Antibody recognition of a Sebaldella monooxygenase

A lysine projects from a loop of the target, an antibiotic biosynthesis monooxygenase from Sebaldella, beside a hydrophobic patch formed by helix and strand residues. An antibody Fv is modelled against this site.

Target sequence, possibly a single domain: MVVVTAKMFFNQGKLKEAENILKELIEKTNQEDGCIEYKSYLSNSSSDEIVIIEKWESQAHLDAHMKTKHFTELLPKIGEMCSKKTEISVYSPLI

Starting Fv: VH: QVQLQESGPGLVAPSQSLSITCTVSGFILKNSTVNWVRQPPGKGLEWLGMIESDGDTYYNSALKSRLSISKDNSKSQVFLKMNSLHTDDTARYYCARDSILDMLYWGQGTTLTVSS VL: DIVLTQSPASLSASVGETVTITCRASGNVNGLVAWYQQKQGKSPQLLVYYSMILADGVPSRFSGSGSGTQYSLKINSLQPEDFGSYYCQHDGSKSSTFGGGTKLEIK

Predicted complex (target, then binder):
């Protein structure tokens, strides 16, 4: 199992505009083979920051995810609303 | 279309200062991070620094004492200044916009020659 | 600061061969590696981002791979237009770095 955190930083007021795009990305990603969890969370310290927490059965499933049409088409659109690049961290299960 | 265009003096004498302007279009500068990168003739790429959407700046630690990056969001322009030029500063200078997931979109670059 | 060690520094190969360029990071970069092609006299062009995603319009003979500290760019069935220099790149939150480059010459 591979776990990913993706922190996204939106320009002021842009997160609300991005919500429909984020919803489509999340809905389509949760239909992918090997997607255990793909959910977005709002930061309690900034109304312009979110994290997506992802759980994948394997690295191969995560690799396939990044080649999907919904990933490659929707991520650039979200990126136009961000103030800086996404912060990615990758984890393995500890326990 | 995302476009970045560098313009500068072309030729500058040693010990003088450099100012290069990056003019951008096809994206909103105030919402973006712009990097400066240089390439000496026949050598590799060297990151110089960046300016974030909020105006925060970060620099290559080896060059920080000589560099200043600023911008004018209303003119869609980013500025690179470098003081105390040496002949080793001869290079092609690029500006490049960050995108999501560690991508850069590059300008064409402008050549600076430092020579007496 | 992350240092990228790119190898080889230069490489000669024939049309039709498969070549691999490597990029080693001094610390874990979590797949945040991009690859650029630079033809002589031109600006760098993005080939691969997030270690493995092909940029739009890049031929499928290019592929990126790697994780942690070890990353590779592979070119299958080398073509004459693939001549040029290749750079890996990593962005930190407050800095960026490039590999030293690989000059690919076609025999």
């Amino acid at each position: 199992m591979v776990v990913v955190t993706a922190k996204m930083f939106f320009n002021q007021g842009k997160l609300k505009e991005a919500e429909n795009i984020l919803k489509e990305l999340i809905e389509k990603t949760n239909q992918e083979d090997g997607c255990i969890e793909y959910k977005s969370y709002l930061s309690n310290s900034s109304s312009d920051e979110i994290v997506i927490i992802e759980k994948w059965e394997s690295q191969a499933h995560l690799d396939a995810h990044m080649k999907t049409k919904h990933f490659t088409e929707l991520l650039p659109k979200i990126g136009e609303m961000c103030s800086k690049k996404t912060e990615i961290s990758v984890y393995s299960p500890l326990i | 279309q995302v476009q970045l265009q560098e313009s500068g003096p072309g030729l500058v004498a040693p010990s003088q200062s450099l100012s290069i302007t990056c003019t951008v279009s096809g994206f909103i500068l105030k919402n973006s991070t712009v990097n400066w990168v240089r390439q000496p003739p026949g050598k590799g790429l060297e990151w110089l620094g960046m300016i974030e959407s909020d105006g925060d700046t970060y620099y290559n630690s080896a060059l920080k004492s000589r560099l200043s990056i600023s911008k004018d969001n209303s003119k869609s322009q980013v500025f690179l200044k470098m003081n105390s030029l040496h002949t080793d500063d001869t290079a092609r200078y690029y500006c490049a916009r960050d995108s999501i997931l560690d991508m850069l979109y590059w300008g064409q670059g402008t050549t600076l020659t430092v020579s007496s | 600061d992350i240092v990228l060690t790119q190898s080889p520094a230069s490489l000669s190969a024939s049309v039709g061969e498969t070549v691999t360029i490597t990029c080693r990071a001094s610390g874990n970069v979590n797949g945040l590696v991009a690859w650029y092609q630079q033809k002589q006299g031109k600006s760098p062009q993005l080939l691969v981002y997030y270690s493995m995603i092909l940029a739009d319009g890049v031929p499928s003979r290019f592929s990126g791979s790697g994780s942690g500290t070890q990353y590779s760019l592979k070119i299958n069935s080398l073509q004459p237009e693939d001549f040029g220099s290749y750079y890996c790149q990593h962005d930190g939150s407050k800095s960026s770095t490039f590999g030293g480059g690989t000059k690919l010459e076609i025999k």

The prefixes H: and L: mark the antibody's heavy and light chains, each numbered sequentially; unprefixed residues, such as that lysine, Lys85, belong to the target. Every structure and every gain, loss or tie described here is computed, not measured. Each design is built on and compared with the baseline, the best design so far.

Design 1. L:Ile53, which rests against Met66 and Phe71 from CDR-L2, is changed to Trp. Predicted binding is reduced. No reliable pose emerges, but the indole may be too bulky for this helical surface.

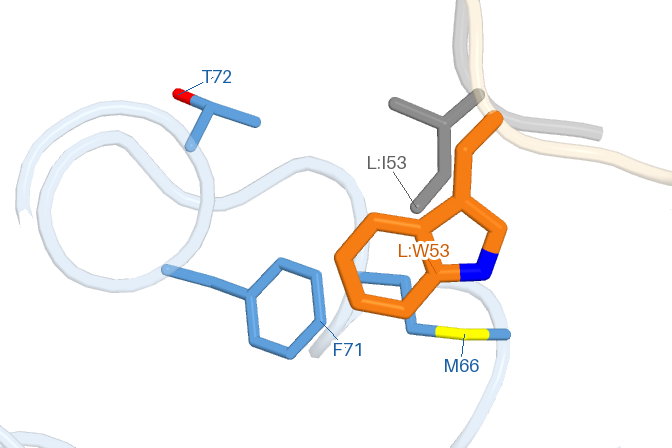
L:Ile53 to Trp, overlaid on the baseline pose near Met66 and Phe71, with the old side chain gray, the new orange and target residues blue. The close-ups each come from a single predicted structure, whose polar contacts are dashed; the text counts only contacts that most of the models share.

Design 2. The replacements are H:Thr33 to Asn, H:Arg97 to His, H:Asp102 to Glu and L:Asn30 to Met. The arginine forms a salt bridge with Glu80; the others graze Ser83, Lys85 and the Ile88–Val90 strand, respectively. Predicted binding is reduced, and the pose is uncertain. Histidine, shorter and mostly neutral, would probably give up the bridge.

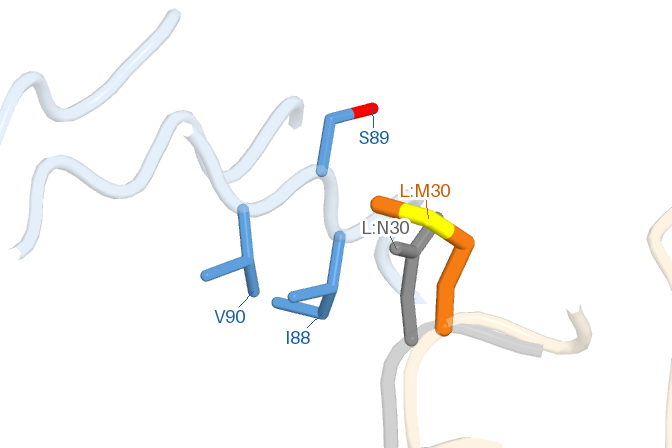
L:Asn30 to Met, overlaid on the baseline pose beside Ile88, Ser89 and Val90.

Design 3. H:Arg97 to Lys and L:Ile53 to Val revisit those positions, alongside H:Ser99 to Tyr and L:Asp91 to Phe. The serine brushes Lys85, and the aspartate forms a salt bridge with it. The combination reduces predicted binding. The placement is unresolved, though removing a countercharge from Lys85 is a plausible cost.

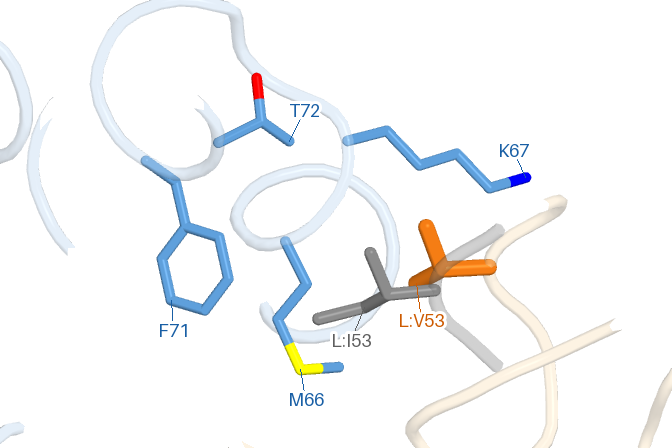
L:Ile53 to Val, with Met66 and Phe71.

Design 4. This design combines H:Phe27 to Leu, H:Ile100 to Phe, L:Tyr50 to Phe and L:Asp91 to Gln. H:Phe27 has no lasting target contact, H:Ile100 meets Leu75 and Gly79, and L:Tyr50 lies against Met66 and Ile88. Predicted binding is reduced, with no dependable pose. Lys85 again loses an acidic partner, but crowding at H:100 could also contribute.

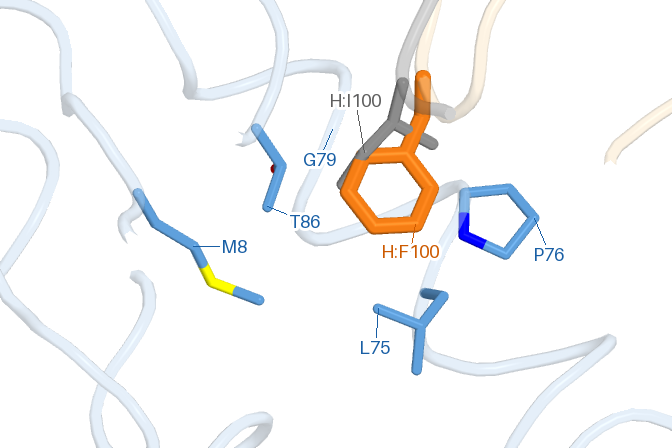
H:Ile100 to Phe, near Leu75 and Gly79.

Design 5. H:Phe27 to Met and L:Tyr50 to Phe accompany H:Ser99 to Asn and L:Gly92 to Leu, two positions that skim Lys85. Predicted binding is essentially unchanged, and the baseline stays. L:Phe50 shifts to Phe71 and Leu75, L:Ile53 gains Thr72, and L:Met52 leaves Met66. L:Leu92 still skims Lys85, while neither heavy-chain replacement holds a contact. The tyrosine hydroxyl appears dispensable here.

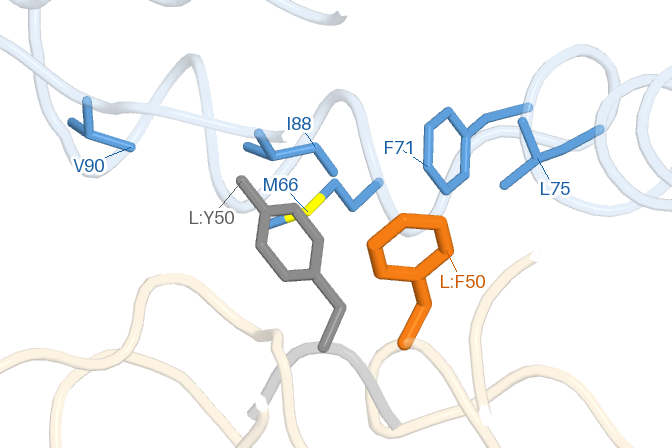
L:Tyr50 to Phe, among Met66, Phe71, Leu75 and Ile88.

Design 6. The hydrophobic contacts are varied with H:Leu101 to Met, L:Leu32 to Val, L:Tyr50 to Val and L:Ile53 to Tyr. In CDR-H3, H:Leu101 touches Phe71, Leu75 and Ile88; L:Leu32 also meets Ile88. Predicted binding is reduced, and no clear pose results. The valines may leave gaps while the new ring crowds the helix.

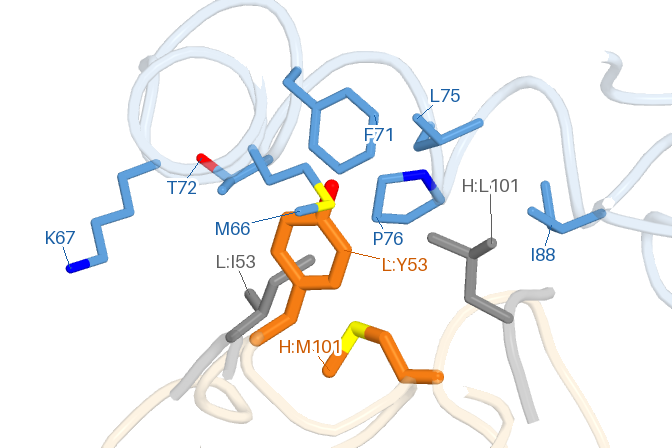
L:Ile53 to Tyr and H:Leu101 to Met, overlaid on the baseline pose near Phe71, Leu75 and Ile88.

Design 7. The replacements are H:Phe27 to Pro, H:Ser53 to Leu, H:Arg97 to Glu and L:Tyr50 to Phe. H:Ser53 hydrogen-bonds to the Ser83 backbone. Together they reduce predicted binding and leave the pose in doubt. Leucine has no hydroxyl for that bond, and H:Glu97 would be expected to repel Glu80.

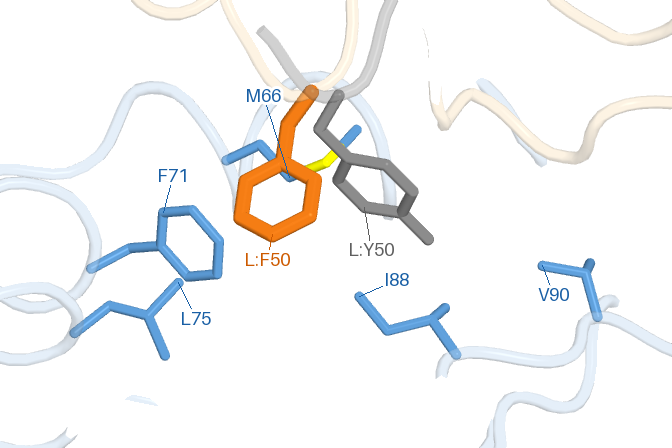
L:Tyr50 to Phe, with Met66, Phe71 and Ile88.

Design 8. H:Phe27 to Leu and H:Thr33 to Asp, at or beyond the interface's edge, join H:Ile100 to Gly and L:Tyr50 to Asp, within it. Predicted binding is greatly reduced. No trustworthy pose shows why, but a carboxylate is poorly suited to Met66 and Ile88, and glycine may loosen CDR-H3.

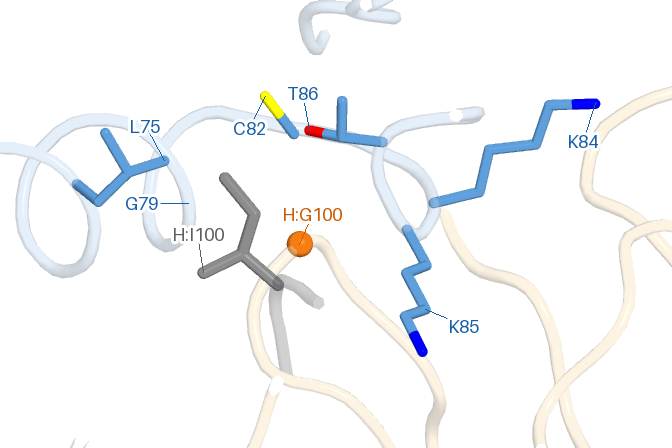
H:Ile100 to Gly, near Leu75, Gly79 and Thr86.

Design 9. L:Ile53 to Val is now made alone, shortening the side chain on Met66 and Phe71. Predicted binding is greatly improved, and this becomes the baseline. Valine keeps both contacts, while H:Ser53 loses Ser83. The contacts do not explain the gain, although a compact aliphatic group may settle more easily here. The loss in design 3 thus points to its other replacements.

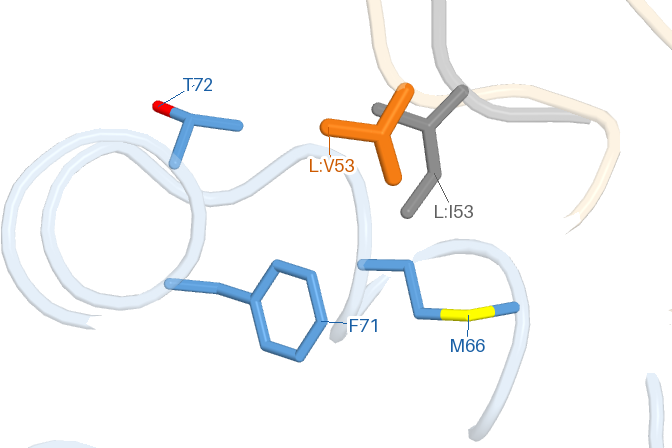
L:Ile53 to Val, beside Met66, Phe71 and Thr72.

Design 10. The replacements are H:Asn31 to His, H:Glu52 to Tyr, L:Leu32 to Ser and L:Ser93 to Arg. In this baseline the old residues meet Asn11, Lys84 (through a salt bridge), Ile88 and Glu87, respectively. Predicted binding is sharply reduced, without a convincing pose. Losing both a charge pair and hydrophobic cover may be responsible.

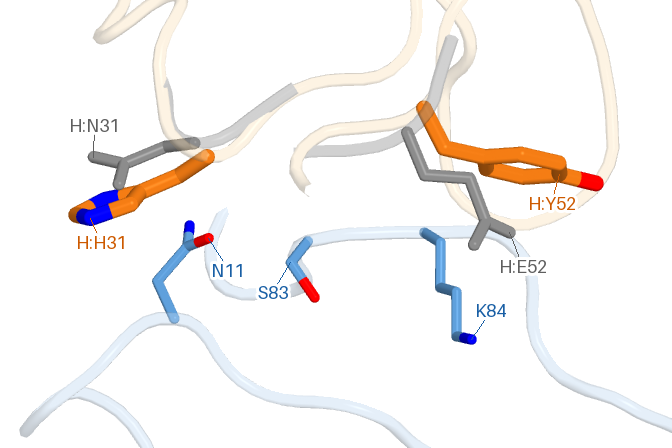
H:Asn31 to His and H:Glu52 to Tyr, with Asn11, Ser83 and Lys84.

Design 11. H:Glu52 to Asp, H:Ile100 to Ser, L:Asn30 to Asp and L:Val53 to Leu alter contacts with Lys84, Leu75 and Gly79, Val90, and Met66 and Phe71, respectively. Predicted binding is greatly improved, and all four enter the baseline. H:Ser100 touches Cys82 and forms a backbone-to-backbone hydrogen bond with Thr86. L:Asp30 lies along Ile88–Val90 and hydrogen-bonds to the Val90 backbone. H:Asp52 only grazes Lys84, and L:Leu53 keeps Phe71 alone. Elsewhere, H:Ser53 regains Ser83 and H:Met50 reaches Lys85, while L:Asp91 packs less against Lys85 and L:Ser93 leaves Glu87. Closer backbone pairing may explain the gain, but no single replacement can be credited.

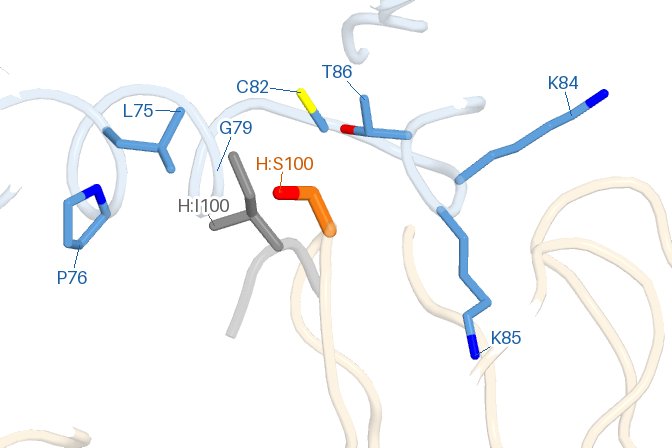
H:Ile100 to Ser, with Leu75, Cys82 and Thr86.

Design 12. H:Asn31 to His and H:Met50 to Asp change the partners of Asn11 and Lys85. L:Tyr50 to Trp and L:Leu53 to Phe enlarge neighbours that now share Phe71. Predicted binding is greatly reduced. The pose is indeterminate; the larger rings may compete for space.

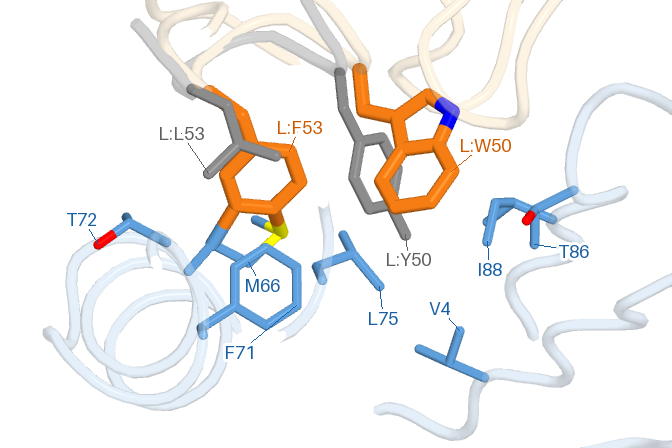
L:Tyr50 to Trp and L:Leu53 to Phe, around Met66, Phe71 and Ile88.

Design 13. L:Gly92, whose backbone now hydrogen-bonds to Lys85, becomes Ser. This greatly reduces predicted binding. The bond disappears, H:Met50 and H:Asp98 no longer pack against Lys85, and H:Ser100 leaves Cys82. New contacts, including a salt bridge from H:Asp102 to Lys85, do not compensate. Glycine probably permits the geometry of the lost bond, which was absent from the baseline when design 5 tolerated leucine.

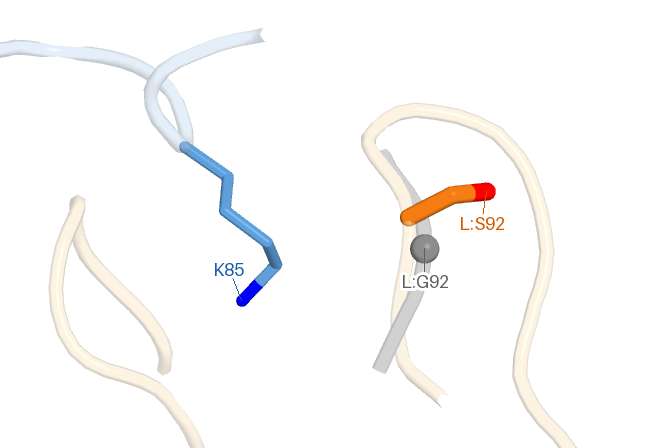
L:Gly92 to Ser, next to Lys85.

Design 14. The replacements are H:Ser32 to Trp, H:Asp54 to Leu, H:Leu101 to Ala and L:Tyr50 to His. H:Ser32 brushes Ser83, H:Asp54 pairs with Lys84, and the other two share Ile88. Predicted binding is strongly reduced, with no settled pose. A lost salt bridge and thinner hydrophobic packing are both plausible causes.

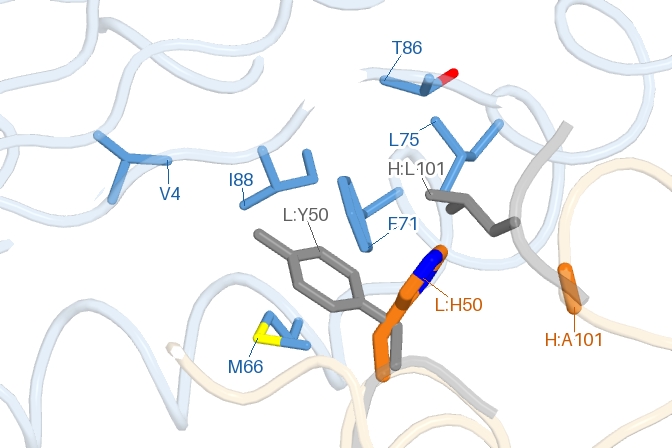
L:Tyr50 to His and H:Leu101 to Ala, overlaid on the baseline pose near Phe71, Leu75 and Ile88.

Design 15. H:Ser32, at the margin by Ser83, is changed to Lys alone. Predicted binding is greatly reduced. The lysine hydrogen-bonds to the backbones of Glu80 and Cys82, and the light chain gains some packing. However, H:Ser53 loses its bond to Ser83, H:Met50 leaves Lys85, and H:Ser100 leaves Cys82. The long side chain seems to win its bonds by displacing its neighbours.

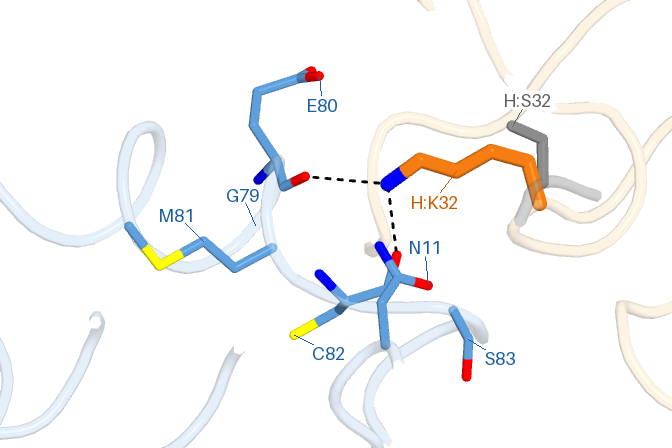
H:Ser32 to Lys, with Glu80, Cys82 and Ser83.

Design 16. H:Leu101 to Ala, on its own, trims the side chain that now covers Leu75, Thr86 and Ile88. Here predicted binding is greatly reduced. Alanine holds no contact, and H:Met50, H:Ser100 and L:Asp30 lose their packing with Lys85, Cys82 and Ile88, respectively. The leucine appears to anchor the surrounding interface.

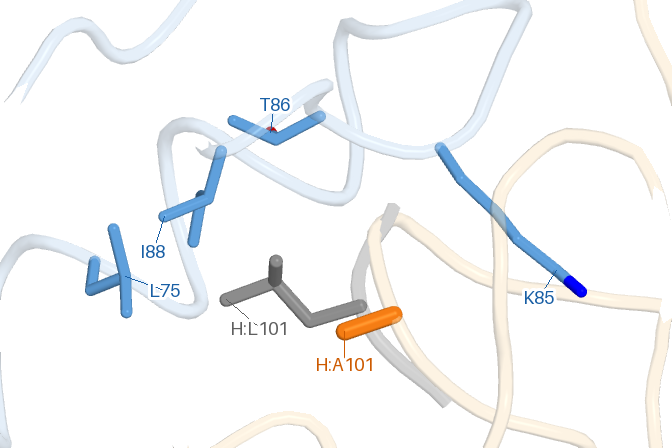
H:Leu101 to Ala, facing Leu75, Thr86 and Ile88.

Design 17. H:Ser53 to Trp and L:Asp30 to Glu alter the partners of the Ser83 and Val90 backbones, while H:Leu101 to Gly and L:Leu53 to Tyr alter the hydrophobic contacts. Predicted binding is greatly reduced, and the pose cannot be trusted. Removing the H:101 side chain may suffice, given design 16.

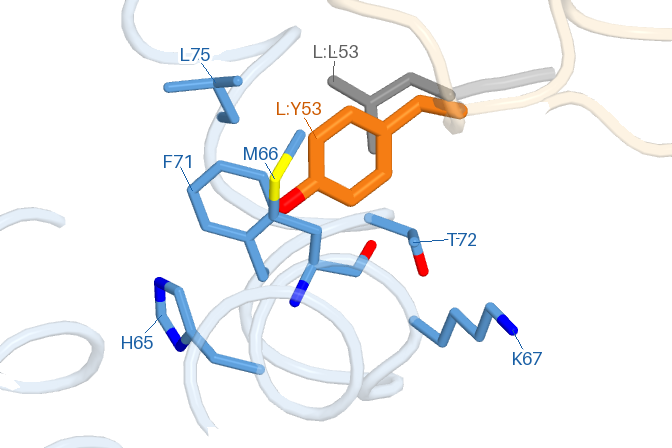
L:Leu53 to Tyr, overlaid on the baseline pose near Met66 and Phe71.

Design 11 is the best overall, with a confidently modelled interface and predicted binding far above the start. It carries H:Asp52, H:Ser100, L:Asp30 and L:Leu53.

Final Fv: VH: QVQLQESGPGLVAPSQSLSITCTVSGFILKNSTVNWVRQPPGKGLEWLGMIDSDGDTYYNSALKSRLSISKDNSKSQVFLKMNSLHTDDTARYYCARDSSLDMLYWGQGTTLTVSS VL: DIVLTQSPASLSASVGETVTITCRASGNVDGLVAWYQQKQGKSPQLLVYYSMLLADGVPSRFSGSGSGTQYSLKINSLQPEDFGSYYCQHDGSKSSTFGGGTKLEIK

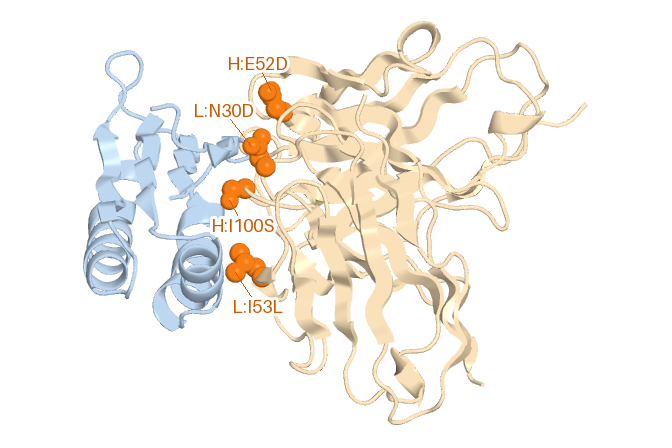
The final complex, target pale blue and antibody pale orange, with side chains that differ from the start as orange spheres.

The predictions favor hydrophobic cover of Met66, Phe71, Leu75 and Ile88: leucine at H:101 and L:32, a six-membered aromatic ring at L:50, and valine or leucine at L:53. They favor complementary charges, with H:Asp98 and L:Asp91 at Lys85, H:Asp54 at Lys84 and H:Arg97 at Glu80, though none is tested alone. Small residues suit the hydrogen-bonding positions: H:Ser53, H:Ser100 and L:Asp30 at the backbones of Ser83, Thr86 and Val90, and L:Gly92 at Lys85. The clearest things to avoid, each predicted to be costly by itself, are tryptophan at L:53, lysine at H:32, serine at L:92 and alanine at H:101.